Changing a minibinder against a fungal PITH domain protein

Our target was a PITH domain-containing protein from the Agaricomycetes, possibly a single domain of the full protein. Its site combined an acidic stretch, including D50, D52, D148 and E149, with a segment running from P91 through A92, L93 and F95 to E96 and E99, and a strand carrying N21 and L23.

The target's sequence: MSTIHEGDKSLLEHLDIRQINCLNESEDHPLISILSSKSKNTGGSYLLSDADEQLLLNIPFNQTIKIRSLVIQSSNPAQAPKLVKIFINRPALGFEDVEDADESAAAQIIELTEEDTTNGNPLVLRFVRFQTVNSLHIFVSSNQGGEDETRIDAIDVLGVPIESV

The 81-residue minibinder we started from: RRFSLFASERERELRRRIQALYKEIKRALNKELRGTEEARRKRDEFAAAAEESRGDAELRIRLYERLVRDLAAAVEERRRQ

Co-folded model of the target and the binder:
Amino acid sequence: MSTIHEGDKSLLEHLDIRQINCLNESEDHPLISILSSKSKNTGGSYLLSDADEQLLLNIPFNQTIKIRSLVIQSSNPAQAPKLVKIFINRPALGFEDVEDADESAAAQIIELTEEDTTNGNPLVLRFVRFQTVNSLHIFVSSNQGGEDETRIDAIDVLGVPIESV
Amino acid sequence: RRFSLFASERERELRRRIQALYKEIKRALNKELRGTEEARRKRDEFAAAAEESRGDAELRIRLYERLVRDLAAAVEERRRQ
Repeated sequence: MSTIHEGDKSLLEHLDIRQINCLNESEDHPLISILSSKSKNTGGSYLLSDADEQLLLNIPFNQTIKIRSLVIQSSNPAQAPKLVKIFINRPALGFEDVEDADESAAAQIIELTEEDTTNGNPLVLRFVRFQTVNSLHIFVSSNQGGEDETRIDAIDVLGVPIESV
Repeated sequence: RRFSLFASERERELRRRIQALYKEIKRALNKELRGTEEARRKRDEFAAAAEESRGDAELRIRLYERLVRDLAAAVEERRRQ
């Protein structure tokens, strides 16, 4: 149906791979391992947090995009993300900038369900806030089971690219 | 607030140092000293250091470096048991 933006597609082909990074990732299970193919990960790689359950993903794109929805998927329901804060166009964020952020600072704050992360349900975003994205930043504050570590197996970013003019 | 694509190299270096120290503190608190009274007390000190140093990266580095030293000493003391 045209009102649901049937022209949306995965924007992972527009990732700027060289600039992708993640704070608190495990050395053996980094964010790049699930994004380097520029397509939704279907392999056995996964992102795992290291010192605690929190992650700050920095996902830049090599062109401006509009984002309508995100997919955040985990194969371990207890380690799956729960409270997530989403920022755009802020490549210099650290944990101390995001831990206490509310909706005046974050573009969106979402509490995920186990179903969202198990099934990879598209997380519908507040579209007006995601019209001109050059970089996407995802802070995972907590996980579903209160586990010491958080695991993410796949991420997808759905929407449309913007012509530069 | 000034998180732009054009942050100076100095600012990026300070941020990287802060995040490295942050991770060391969290590892000590959440893994090496998990469940200890020292960890509970040091969590409060860590939160206070973050608040005291808001907007001052060099002060934050100094406070976090102190916490890292204190935590390393506590880890060493626990190993002697």

All the structures and binding effects here came from computation, not measurement. Each design made one change to the running best, initially this starting binder.

We began with K31E. In the binder's first helix, K31 formed a salt bridge with the target's E149 and hydrogen-bonded to the backbone of D50. Set against the running best, the variant was predicted to bind far more weakly. No reliable bound arrangement emerged. The reversed charge probably turned attraction to these acidic loops into repulsion.

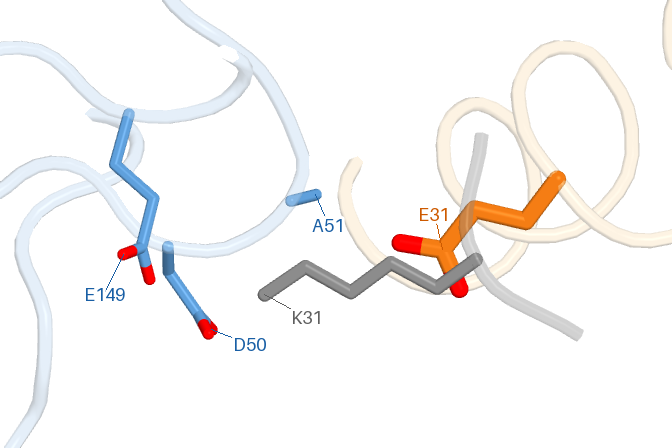
K31E beside the target's D50, A51 and E149, with the old side chain gray, the new one orange and target residues blue. In every panel, a dashed line is a polar contact in that particular model; the discussion ignores those that don't recur across predictions.

Y22A changed a first-helix tyrosine that lay against the target's F95 and hydrogen-bonded to E99. On this prediction, binding would be much weaker. The variant could not be placed with confidence, plausibly because alanine offered neither a ring for F95 nor a hydroxyl for E99.

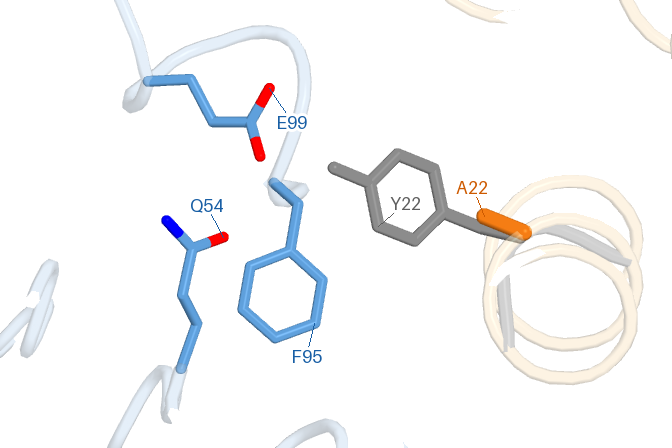
Y22A laid onto the earlier design's pose, with the target's Q54, F95 and E99.

Y22R replaced the same tyrosine, partner to the target's F95 and E99, with arginine. This was likely a setback for binding. Again the placement was uncertain. A positive charge might suit E99, but a flexible chain apparently could not stand in for the ring.

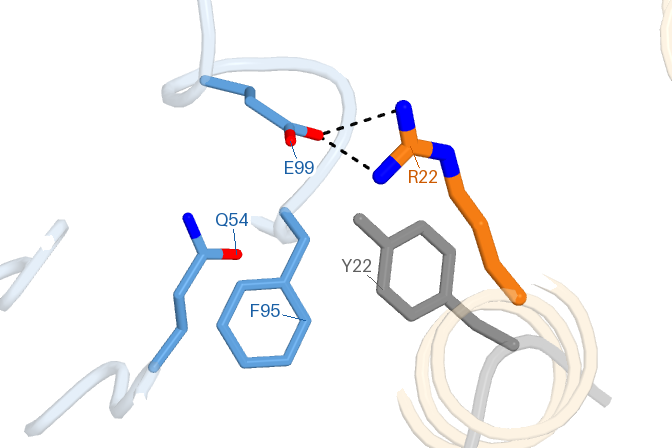
Y22R with the target's Q54, F95 and E99.

R16F changed a first-helix arginine that had no consistent contact with the target. In silico, affinity improved greatly, and this design became the running best. The phenylalanine had no consistent contact either, but the binder shifted. Its L5 backbone now hydrogen-bonded to the target's Q19, its Y22 rested on E96, and its N30 traded a hydrogen bond with the A51 backbone for one with D52. The benefit may have come through this reseating, though the contacts did not show its cause.

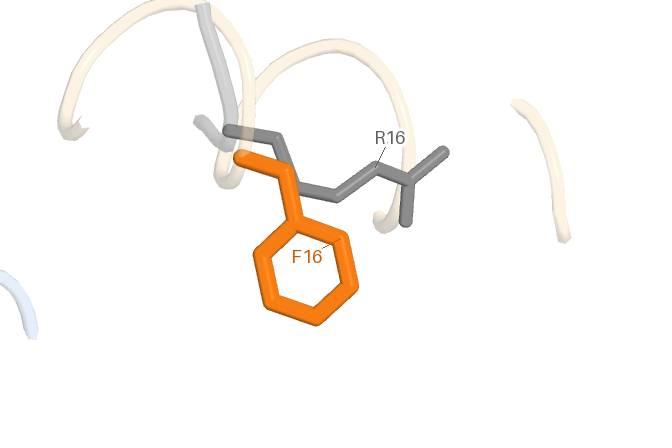
R16F, with no target residue near enough to draw.

With F16 carried forward, we came to Y22L. The tyrosine now lay against both F95 and E96 of the target. Introduced into this binder, leucine was a large predicted setback. It kept E96 but lost F95, and the binder moved, giving up target contacts at L5 and N30. A smaller hydrophobic side chain seemed unable to span the same surface.

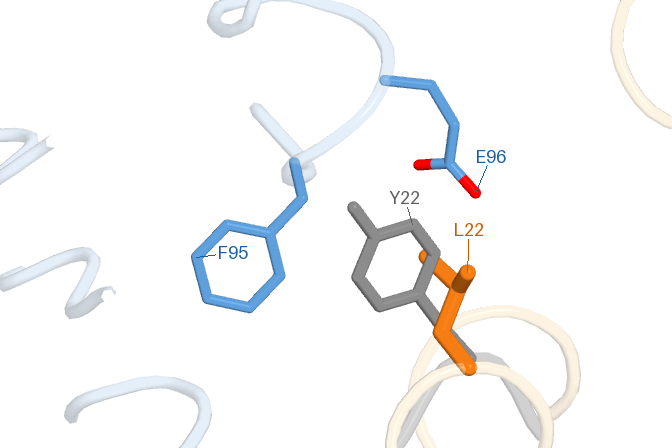
Y22L with the target's F95 and E96.

Q19E changed the binder's own Q19, in the first helix. It touched the target's L23 and G94 and hydrogen-bonded to E96 and the F95 backbone. Against the running best, modelled binding was inferior. Glutamate kept L23 and found the N24 backbone, but lost the other partners. It probably could not replace the amide as a hydrogen-bond donor, and its charge would be unwelcome beside E96.

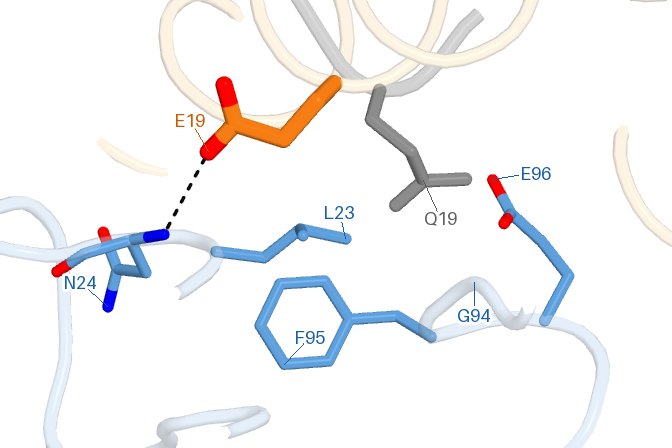
Q19E with the target's L23, N24, G94, F95 and E96.

Y64W took us to the binder's third helix, where tyrosine leaned on the target's E96 and hydrogen-bonded to it. The prediction was weaker binding. Tryptophan only grazed E96, and the binder's Q19 and Y22 lost their contacts with it too. The bulkier ring, lacking a hydroxyl, may have unsettled the whole cluster around that glutamate.

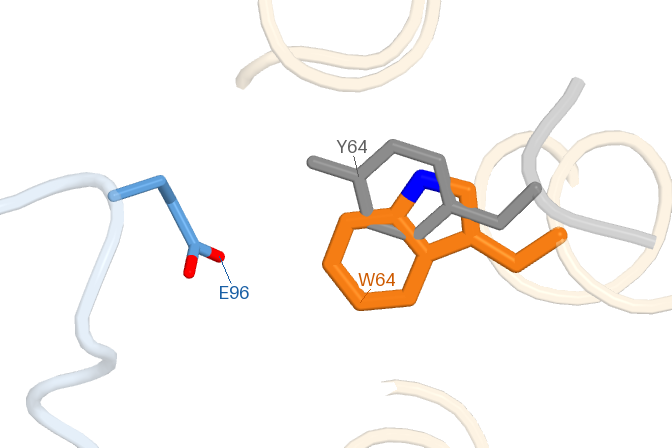
Y64W with the target's E96.

K26E changed a first-helix lysine that formed a salt bridge with the target's D52. It was likely a major setback for binding. No dependable pose was found, presumably because one carboxylate now faced another.

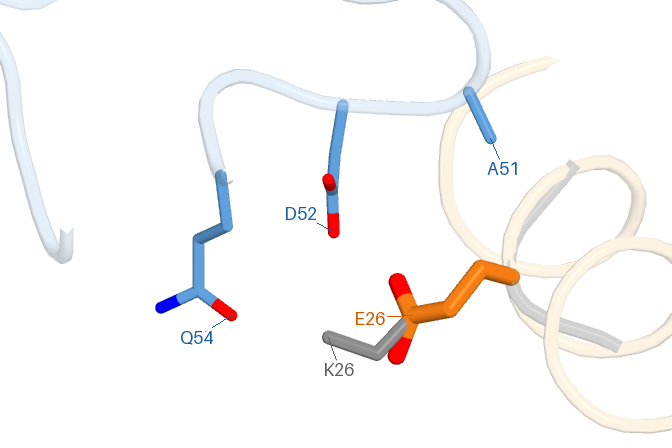
K26E laid onto the earlier design's pose, with the target's A51, D52 and Q54.

K26R exchanged that lysine, paired with the target's D52, for the other strongly basic residue. In silico, affinity declined relative to the running best. Arginine kept the salt bridge and added a hydrogen bond to Q54, but the binder's R15 let go of the target's A92, and its Q19 lost the bond to E96. Accommodating the larger group may have cost more along the helix than it gained locally.

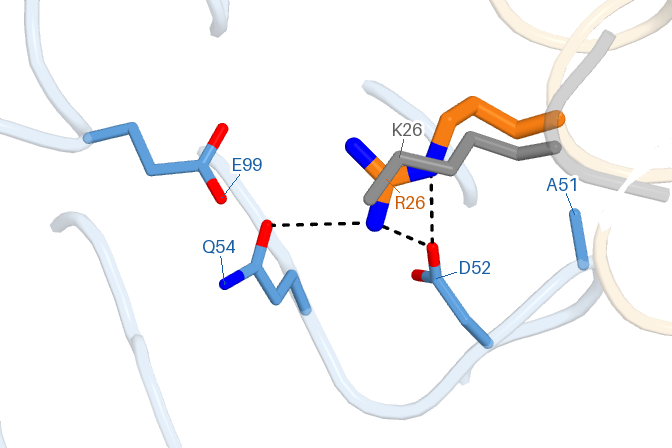
K26R with the target's A51, D52, Q54 and E99.

L5A shortened a leucine in the binder's opening loop. Its side chain touched the target's P91, and its backbone hydrogen-bonded to the target's Q19. The change was computed to be about neutral for binding and was not kept. Alanine made no lasting contact, while the binder's N30 regained its bond to the A51 backbone. The leucine's contacts apparently contributed little, or were compensated for.

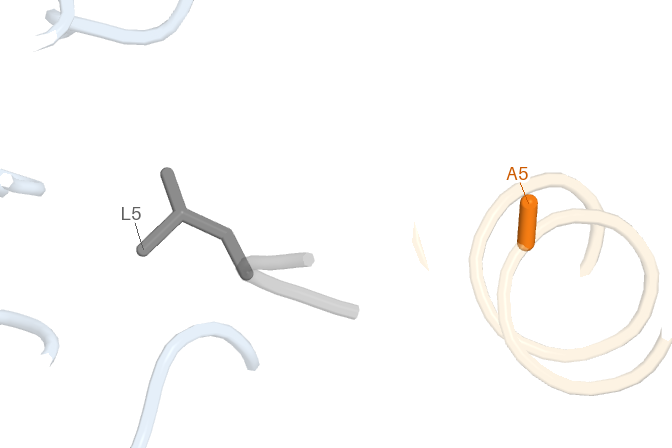
L5A, with the old binder laid onto the new pose and no target residue near enough to draw.

Y22W put a larger ring where tyrosine met the target's F95 and E96. Compared with the running best, its predicted binding was inferior. Tryptophan held F95 and reached N24, but left E96, and the binder's Q19 and Y64 lost their hydrogen bonds to that glutamate. Taken together, the substitutions suggested that this position needed tyrosine's particular size and shape.

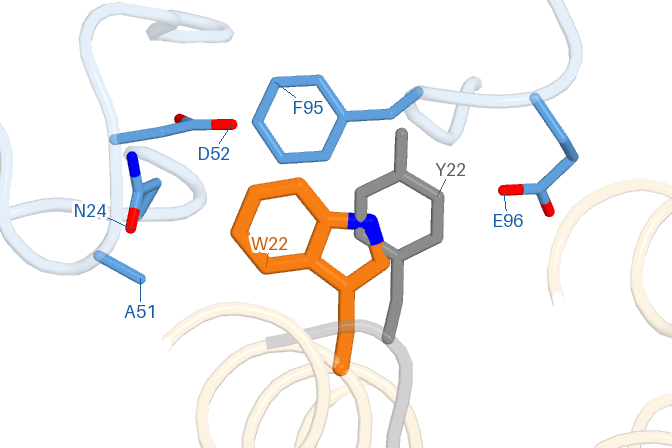
Y22W with the target's N24, A51, D52, F95 and E96.

R60W changed a third-helix arginine that rested against the target's E96. On this prediction, binding would be far weaker. Tryptophan still touched E96, but the binder shifted, losing the Y64 hydrogen bond and the L5 contacts. A rigid, neutral ring probably suited this acidic spot less well than a flexible, positive chain.

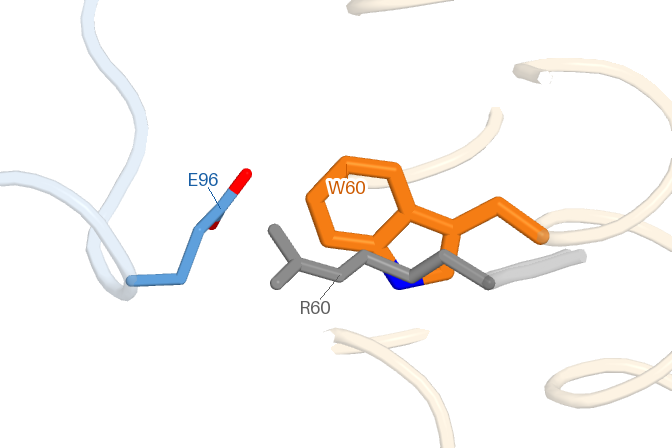
R60W with the target's E96.

K23R changed a first-helix lysine that lay against the target's N24 and D50, formed a salt bridge with D50 and hydrogen-bonded to the E25 backbone. It was likely a setback for binding. Arginine kept everything except the packing on N24. Its broader tip may have fitted less well, but so small a difference did not fully explain the result.

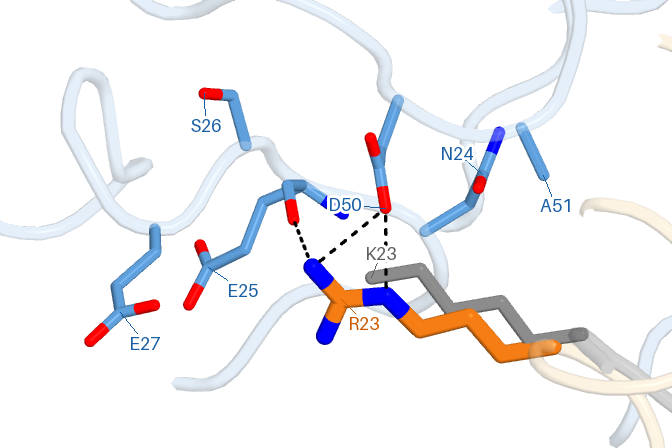
K23R with the target's N24, E25, D50 and A51.

Q19M returned to the binder glutamine that touched the target's L23 and G94 and bonded to F95 and E96. In silico, affinity fell sharply. The variant had no convincing placement. Methionine, like glutamate, lacks a side-chain donor, which suggested that the amide's hydrogen bonds mattered here.

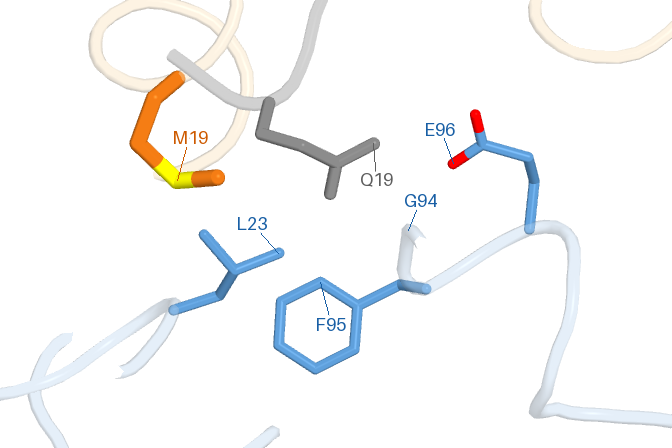
Q19M with the target's L23, G94, F95 and E96.

E11W changed a first-helix glutamate that only brushed the target's A92. In this binder, it was a large predicted setback. No trustworthy pose was obtained. The large ring may have crowded the edge of the interface, but the original contact was too faint to explain the loss.

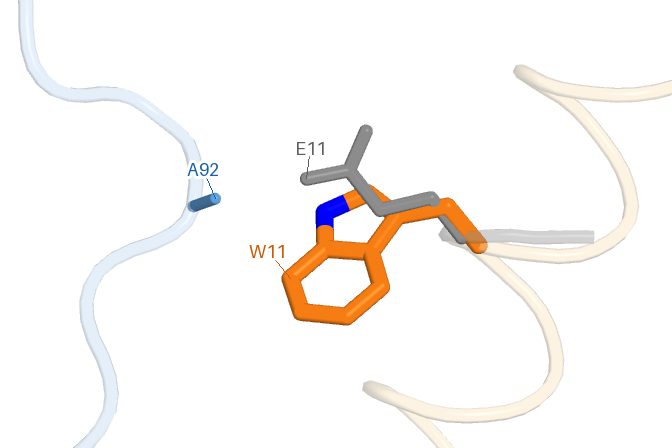
E11W laid onto the earlier design's pose, with the target's A92.

R15D changed a first-helix arginine that lay on the target's A92, hydrogen-bonded to its backbone and formed a salt bridge with D97. Set against the running best, the variant was modelled as the weaker binder. Aspartate made no persistent contact, and the binder's L5 left P91. It was probably too short to cover A92, and brought a negative charge toward D97.

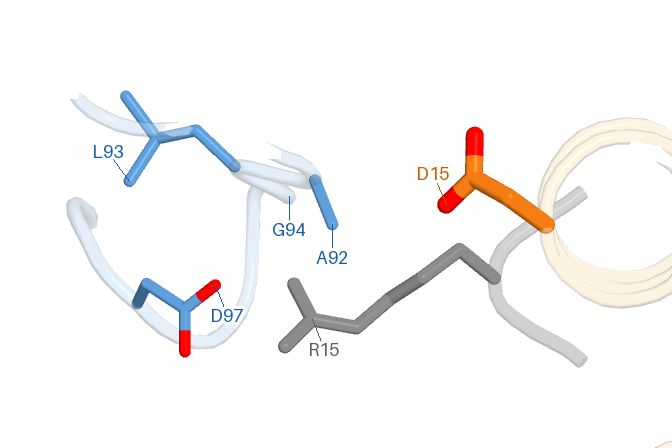
R15D with the target's A92, L93, G94 and D97.

N30F replaced a first-helix asparagine that hydrogen-bonded to the target's D52. The prediction was much weaker binding. Phenylalanine found no stable contact, presumably because a large nonpolar ring had little to offer this charged loop.

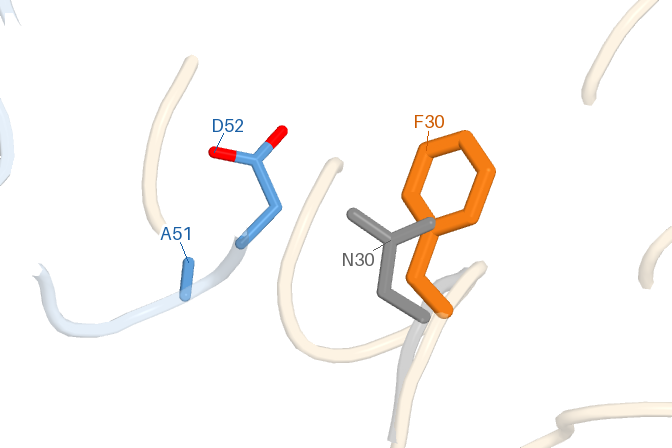
N30F with the target's A51 and D52.

R15H changed the arginine that engaged the target's A92 and D97 to histidine. It was likely a large improvement in binding, and became the running best. Histidine gave up the salt bridge and hydrogen bond but packed against both A92 and L93. The binder's L5 moved from P91 to P60 and gained a backbone hydrogen bond with A92, while its N30 settled against D52. A compact ring seemingly suited this nonpolar stretch better than either charged side chain.

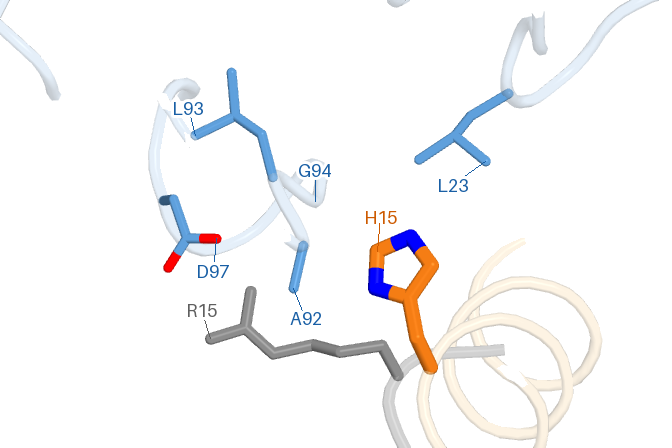
R15H with the target's L23, A92, L93, G94 and D97.

The best design overall therefore carried R15H and R16F. It was predicted to bind far better than the start, with a confidently modelled interface in which the binder's F16 now lay against the target's N21 and L23.

Its sequence: RRFSLFASERERELHFRIQALYKEIKRALNKELRGTEEARRKRDEFAAAAEESRGDAELRIRLYERLVRDLAAAVEERRRQ

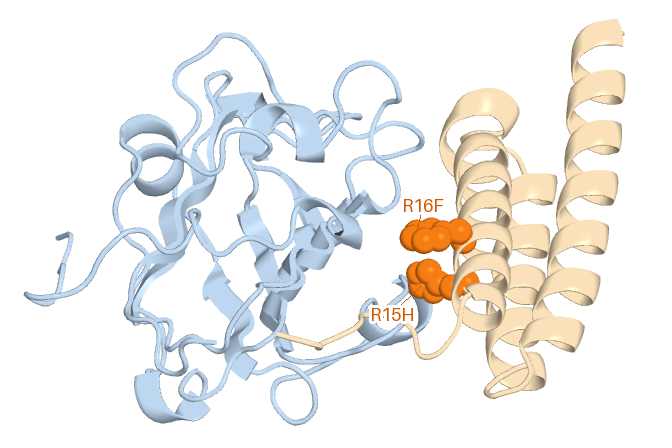
The final complex, with the target pale blue, the binder pale orange and side chains that differ from the start as orange spheres.

So what did this target want? The predictions favored a first helix with histidine at binder position 15, against the target's A92 and L93, and phenylalanine at 16, by N21 and L23. Around the target's F95 and E96, they favored keeping the binder's Q19 as a hydrogen-bond donor and Y22 as a well-fitted ring, supported by R60 and Y64 from the third helix.

Toward the acidic residues, they favored lysines at binder positions 23, 26 and 31, which in the final model paired with the target's D50, E99 and E149, and a small polar asparagine at 30 for D52. The binder's R27 and R34 also formed salt bridges, though neither was varied, while its L5 side chain seemed dispensable when tested.

The predictions argued against acidic side chains at binder positions 15, 19, 26 and 31, against arginine in place of lysine at 23 or 26, and against bulkier rings at 11, 22, 30, 60 and 64. They favored positive charge facing the acidic surface, but only in side chains that fitted without disturbing their neighbors.